# Binding an exposed strand of YjhB

The target is the ADP-ribose pyrophosphatase YjhB, a member of the NUDIX family. Its site poses a mixed chemical problem: a strand offers backbone hydrogen bonds, prolines and aromatic rings offer nonpolar surface, and the neighbouring loops carry acids. A binder must cover the nonpolar parts while compensating polar groups for the water they lose.

Target sequence: MTYLPDDVYALIEESVPVLCVDFVPVRTNAQGREVGLILRDSPFGAVWCHLGGRVMRGETLVSALRRHASDTLDVDIAVDANAQPHHVYEWFPVELAPRDGTKHGQDPRKHSVGLSYVMEIIGEPAPRNEATAFGYFPVDDLPEPMWPGSEALVRHLLS

Starting minibinder, 84 residues: MVTVAVQIAPADPNTEPIVEYDPDDGRRVTVRYRTPEGKLRTYNLTLNVDPDSEILVRQEPVERNGRPKLEVTIYAYPKGKKPQ

Strand 4 of the binder and the loop after it pair with the backbone of target T132, F134 and Y136, while strand 1 rests against target L39 and W48. Each trial alters the best design so far, the incumbent, and is compared with it. All structures and effects on binding are computed, not measured, and reflect a structure prediction model's assessment of the interface.

## 1. V2A and L40P

V2A with L40P is predicted to be harmless but no improvement, so the start remains the incumbent. Binder V2, in strand 1, only grazes target T132, as L40 in strand 4 does target Q31. Neither replacement keeps a steady contact, but there is probably little to lose.

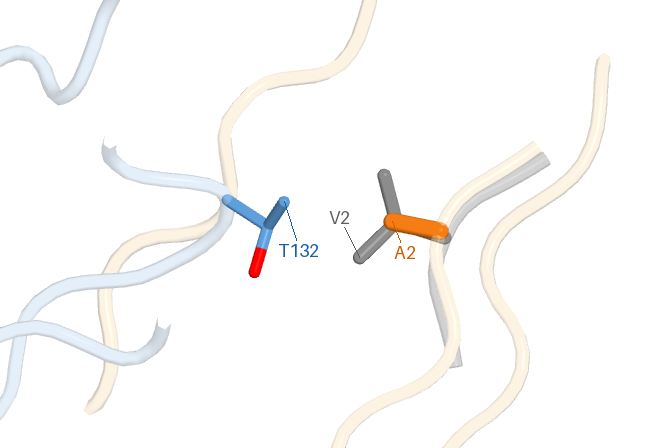
V2A beside target T132, with the old side chain gray, the new one orange and the target's residues blue. Dashes in these pictures mark polar contacts in a single prediction; some don't hold up in repeat predictions, and the text doesn't count them.

## 2. N44L and N48I

With N44L and N48I, the design is expected to be a much weaker binder. Binder position 44, in strand 4, loses its backbone pairing with target Y136. In the following loop, I48 still lies against target P127 and T132, but its hydrocarbon side chain cannot replace asparagine's hydrogen bond to the backbone of target A131.

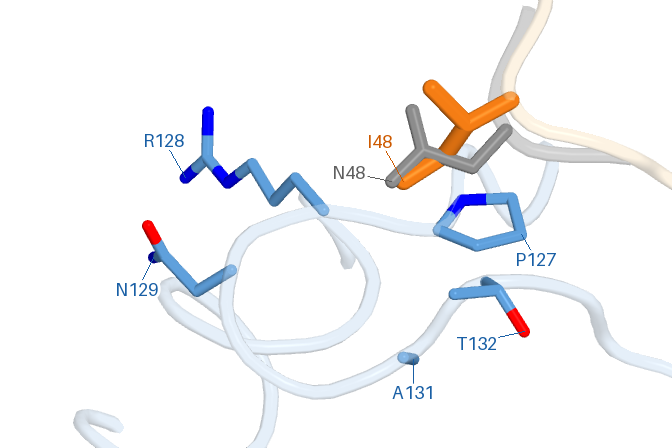
N48I beside target P127, A131 and T132.

## 3. N44Q and N48I

N44Q with N48I is predicted to destabilize the complex greatly. Glutamine retains an amide, yet the pairing with target Y136 still goes, and binder I48 lacks the bonds to both target A131 and T132. Polarity at position 44 is apparently not enough to rescue this pair.

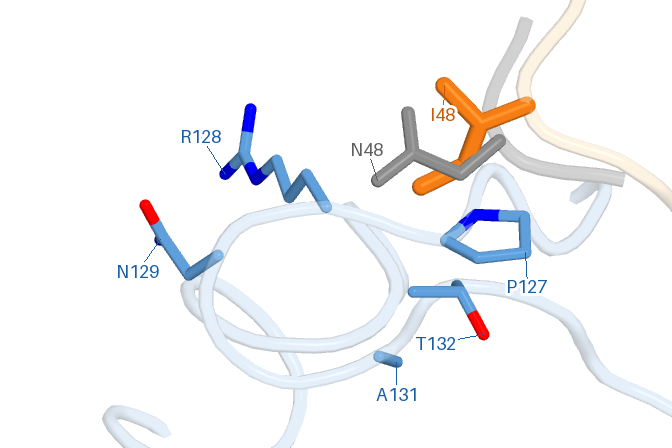
N48I with target P127, R128, N129, A131 and T132.

## 4. T42K and L45I

T42K and L45I, both in strand 4, are expected neither to help nor to hurt, and are not kept. Lysine gives up threonine's hydrogen bonds to target Q31, and isoleucine gives up leucine's packing against target F137. The contacts do not explain why these losses are tolerated.

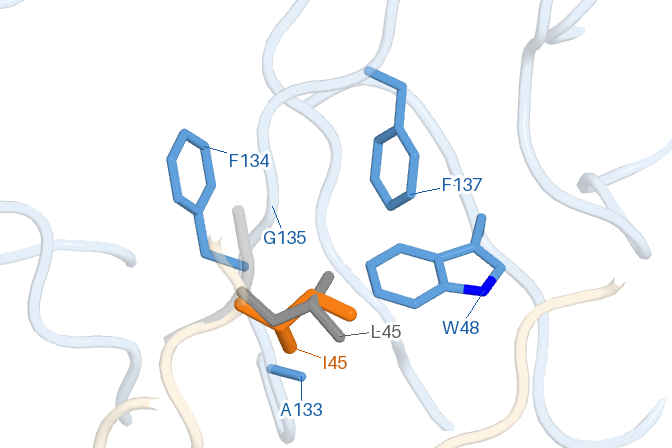
L45I among target W48, A133, F134, G135 and F137.

## 5. T42S and L47W

T42S and L47W make the design less likely to bind, by the model. Serine loses the bonds to target Q31, while tryptophan, further along strand 4, only skims the target, as leucine does. Binder N48 also loses its bond to target A131, perhaps because the bulky ring next door disturbs the loop.

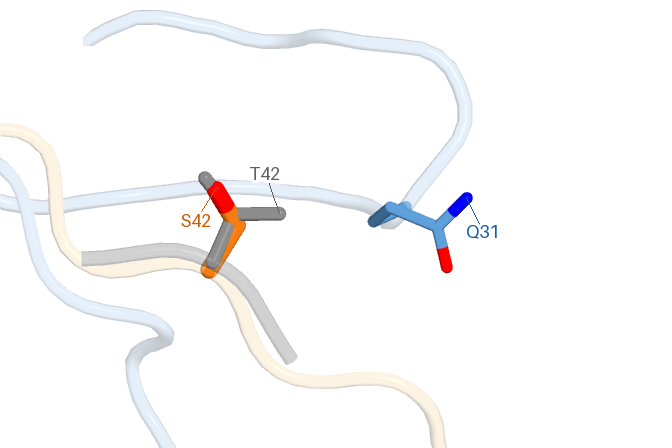
T42S beside target Q31.

## 6. L40N and N48I

Combining L40N with N48I is expected to hurt. Binder position 40 stays in marginal contact with target Q31, but I48 lacks the hydrogen bonds to target A131 and T132. Binder Y43 also loses its bond to target D141. The contacts make N48I the likelier cause.

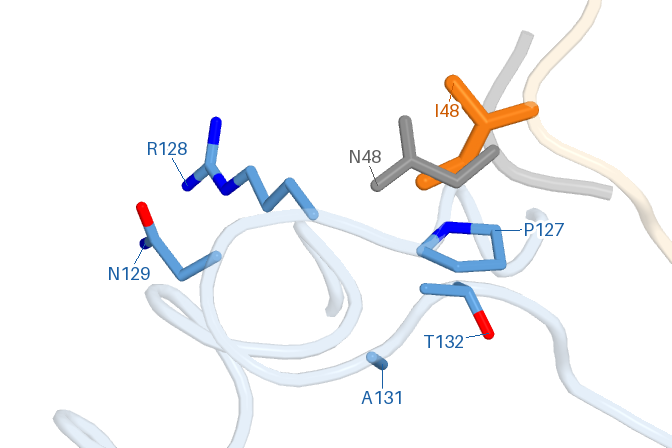
N48I near target P127, N129, A131 and T132.

## 7. A5G and N48I

A5G with N48I is predicted to be harmful. Glycine in strand 1 gains a backbone hydrogen bond to target W48, while binder I48 keeps its pairing with target T132 but lacks the bond to A131. Every N48I variant shares that loss, suggesting that the amide matters, although none tests it alone.

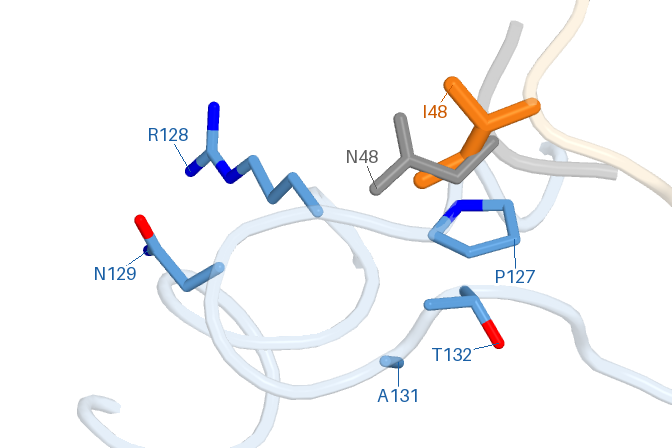
N48I and the target loop around P127 and A131.

## 8. L40N and T42F

L40N with T42F is predicted to stabilize the complex, and this variant becomes the incumbent. Binder F42 keeps the backbone bond to target Q31 and trades threonine's other hydrogen bond for packing against that residue. Binder N40 remains peripheral, while N44 gains a hydrogen bond to target R27. Neither change can be credited separately.

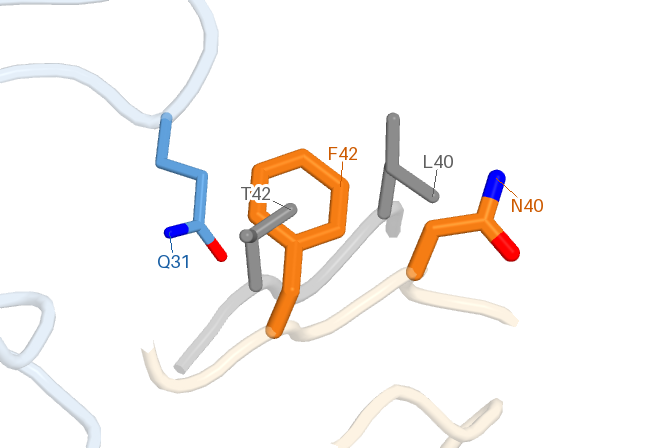
T42F and L40N beside target Q31.

## 9. V6F and Q7N

V6F and Q7N, in strand 1, leave the design about as likely to bind, by the model, so the incumbent stays. Asparagine gains a hydrogen bond and packing with target E144, but phenylalanine, despite its size, loses valine's packing on target W48. With several other contacts also gone, gains and losses may cancel.

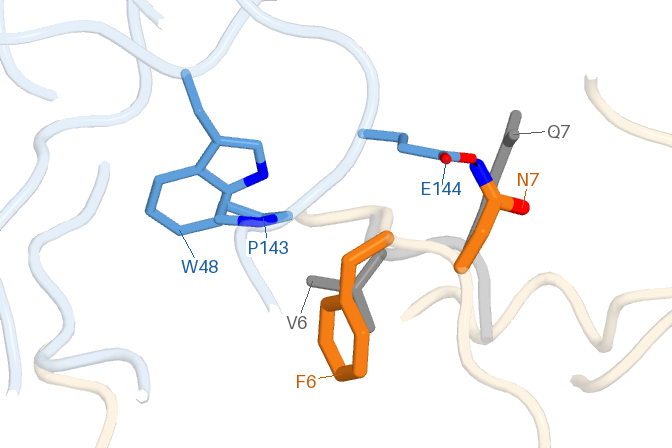
V6F and Q7N with target W48, P143 and E144.

## 10. E20T and R28V

E20T with R28V is predicted to be neutral and is not adopted. Binder position 20, in strand 2, has no steady contact either way. Valine in strand 3 removes the salt bridge to target E124, and binder N44 loses its bonds to target R27 and Y136. That salt bridge seems dispensable, as is common where water competes for the charges.

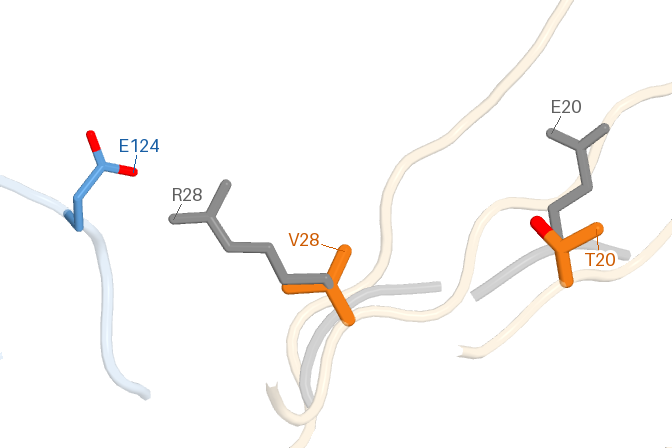
R28V and E20T, shown with target E124.

## 11. F42P and T46I

F42P and T46I are expected to give a weaker binder. Proline has no backbone NH and fits strands poorly, which may explain the loss of contact with target Q31. Binder N44 again loses its bonds. In strand 4, binder I46 keeps its pairing with target F134 and adds packing on P125, evidently without compensating.

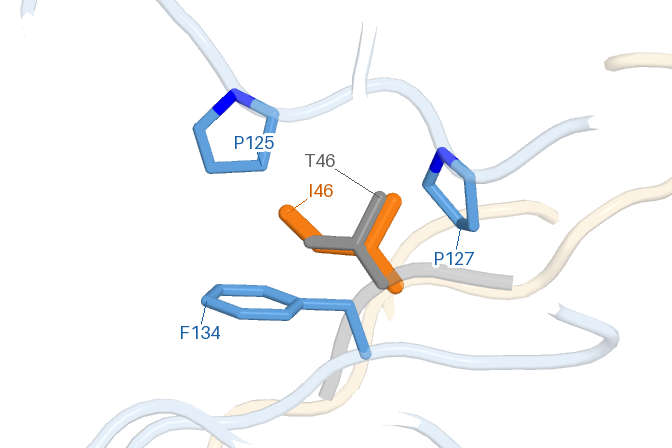
T46I beside target P125, P127 and F134.

## 12. T46V and L47T

T46V with L47T is predicted to destabilize the complex. Valine adds packing on target P125 and F134, and binder position 47 stays in faint contact. However, binder V4 loses its packing on target L39, W48 and A133. One possibility is that these strand 4 residues help position strand 1.

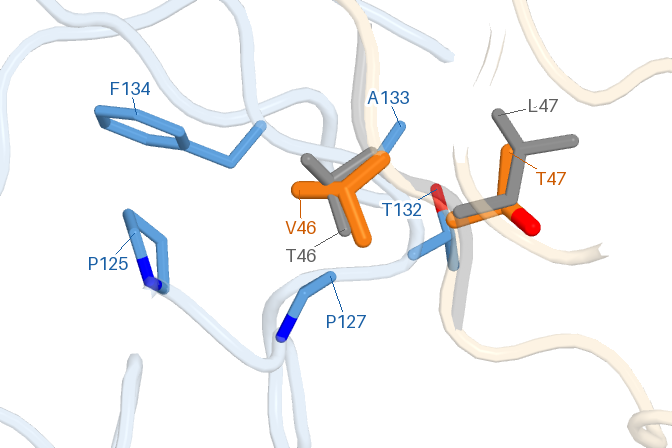
T46V and L47T with target P125, P127, T132, A133 and F134.

## 13. A5I and F42T

A5I together with the reversion F42T is expected to help, and both pass into the new incumbent. Binder I5 keeps the backbone bond that alanine now makes to target W48, while Q7 gains backbone pairing with target E144 and packing on P145. Binder T42 has no steady contact here, and Y33 and R41 lose links to target D141 and D140, respectively. Better seating of strand 1, plausibly from isoleucine's preference for strands, may outweigh the losses.

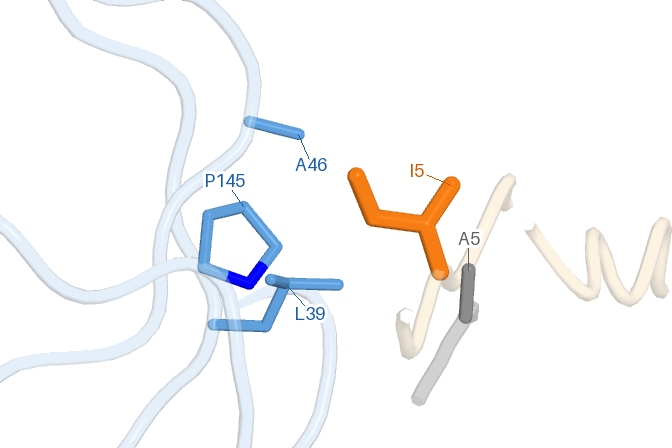
A5I among target L39, A46 and P145.

## 14. Y21Q and T35N

With Y21Q and T35N, the design is expected to be a stronger binder and takes over as incumbent. In strand 3, asparagine packs against and hydrogen bonds to target D141, where threonine has no steady contact. Binder Y33 also regains its bond to that residue. An amide suits an acidic partner, so T35N is the likelier contributor, though binder position 21 in strand 2 could act without touching the target.

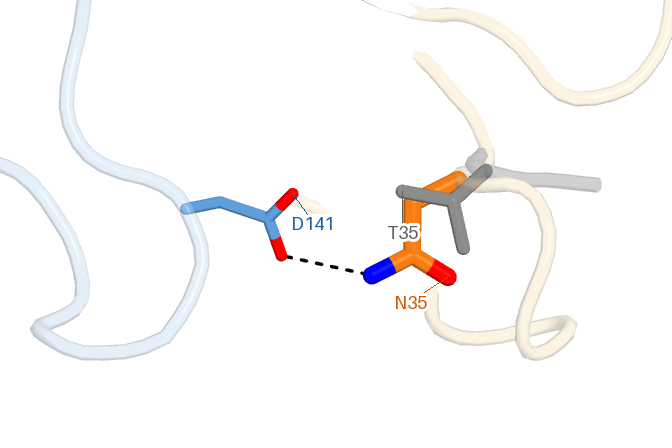
T35N beside target D141, with the old binder laid onto the new pose.

## 15. V6T and T42P

The pair V6T and T42P is predicted to be harmful. Binder T6 exchanges packing on target P143 for a hydrogen bond to the E144 backbone. Proline removes the backbone bond to target Q31 that T42 makes in this incumbent, and binder N44 separates from target Y136. As in trial 11, proline may distort strand 4.

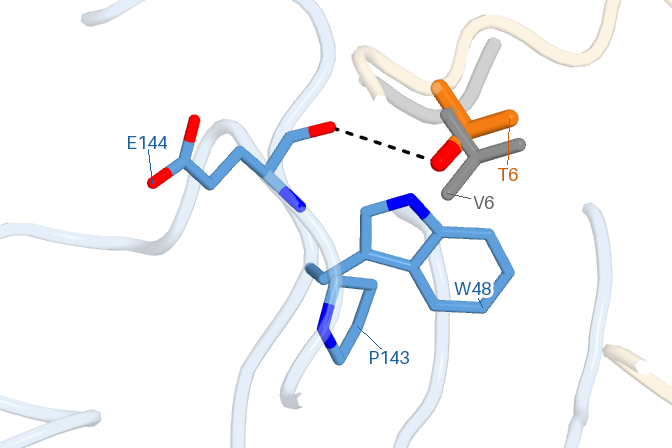
V6T with target W48, P143 and E144.

## 16. K39L and R41I

K39L and R41I are expected to make little difference and are not carried forward. Both of these strand 4 positions lose salt bridges to target D140, but isoleucine preserves arginine's packing on target P138 and D141. Covering this surface may matter more than matching its charge.

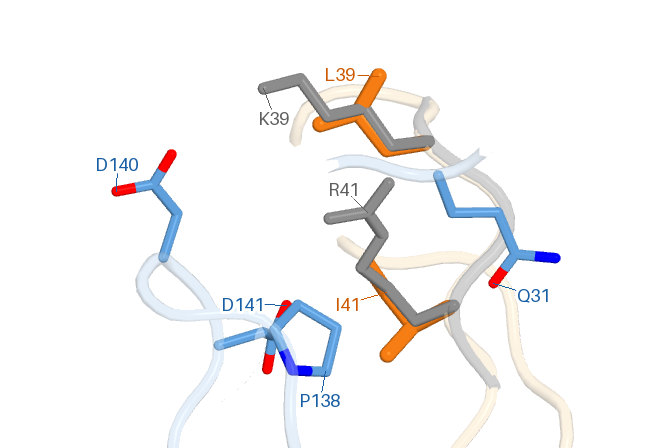
R41I and K39L with target Q31, P138, D140 and D141.

## 17. T42Y and L47I

T42Y with L47I is predicted to be harmless, leaving the incumbent in place. Tyrosine keeps the backbone bond to target Q31 and adds packing there, while isoleucine, like leucine, only brushes target P127, T132 and A133. A ring at binder position 42 thus appears optional.

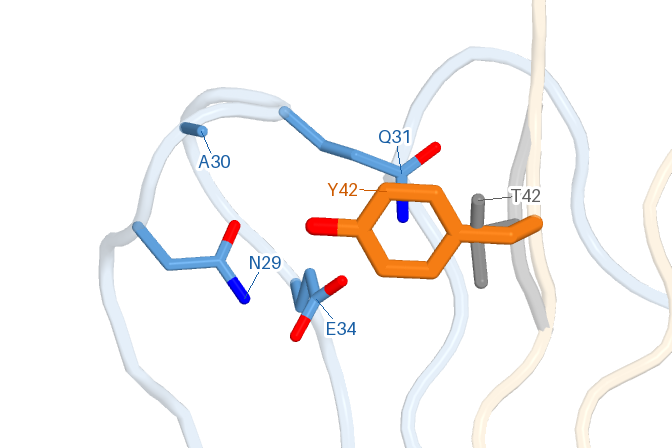
T42Y near target N29, A30, Q31 and E34.

## 18. N48Q and R64M

N48Q and R64M are predicted neither to stabilize nor to destabilize the complex, so the incumbent stands. Glutamine preserves asparagine's contacts, including the bond to target A131, and also reaches target R128 and N129. In strand 5, methionine loses arginine's packing on target E144 and P145. The effects may offset each other, or both may be small.

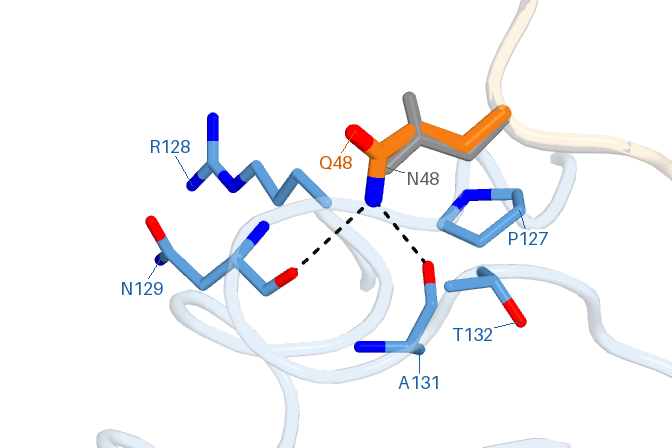
N48Q with target P127, R128, N129, A131 and T132.

## What this target wants

The best design is that of trial 14, which carries A5I, Y21Q, T35N and L40N. Its interface is modelled with confidence, and it is expected to be a much stronger binder than the start.

Final sequence: MVTVIVQIAPADPNTEPIVEQDPDDGRRVTVRYRNPEGKNRTYNLTLNVDPDSEILVRQEPVERNGRPKLEVTIYAYPKGKKPQ

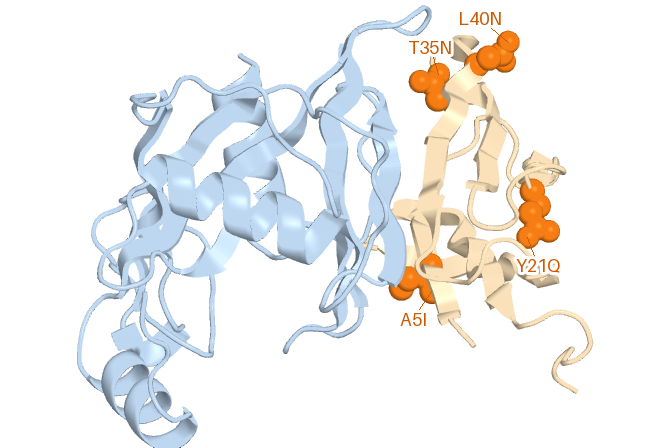
The final complex, with the target pale blue, the binder pale orange and side chains that differ from the start as orange spheres.

The predictions favor a regular strand 4 and adjoining loop, with binder positions 42, 44, 46 and 48 making backbone bonds to target Q31, Y136, F134 and T132. Binder Y43 and L45 cover target F137. Along strand 1, aliphatic residues at positions 4 to 6 meet target L39, W48 and P143, and binder Q7 pairs with target E144. Neutral hydrogen bond donors appear to suit binder positions 33 and 35, facing target D141, and an amide suits position 48, facing target A131.

The salt bridges to target E124 and D140 seem expendable, and binder position 42 accepts threonine, lysine or an aromatic ring. Since every change comes paired, individual preferences remain inferences. With that caution, the predictions favor keeping binder N44, T46 and an aliphatic residue at 47, and avoiding proline at 42 and isoleucine at 48.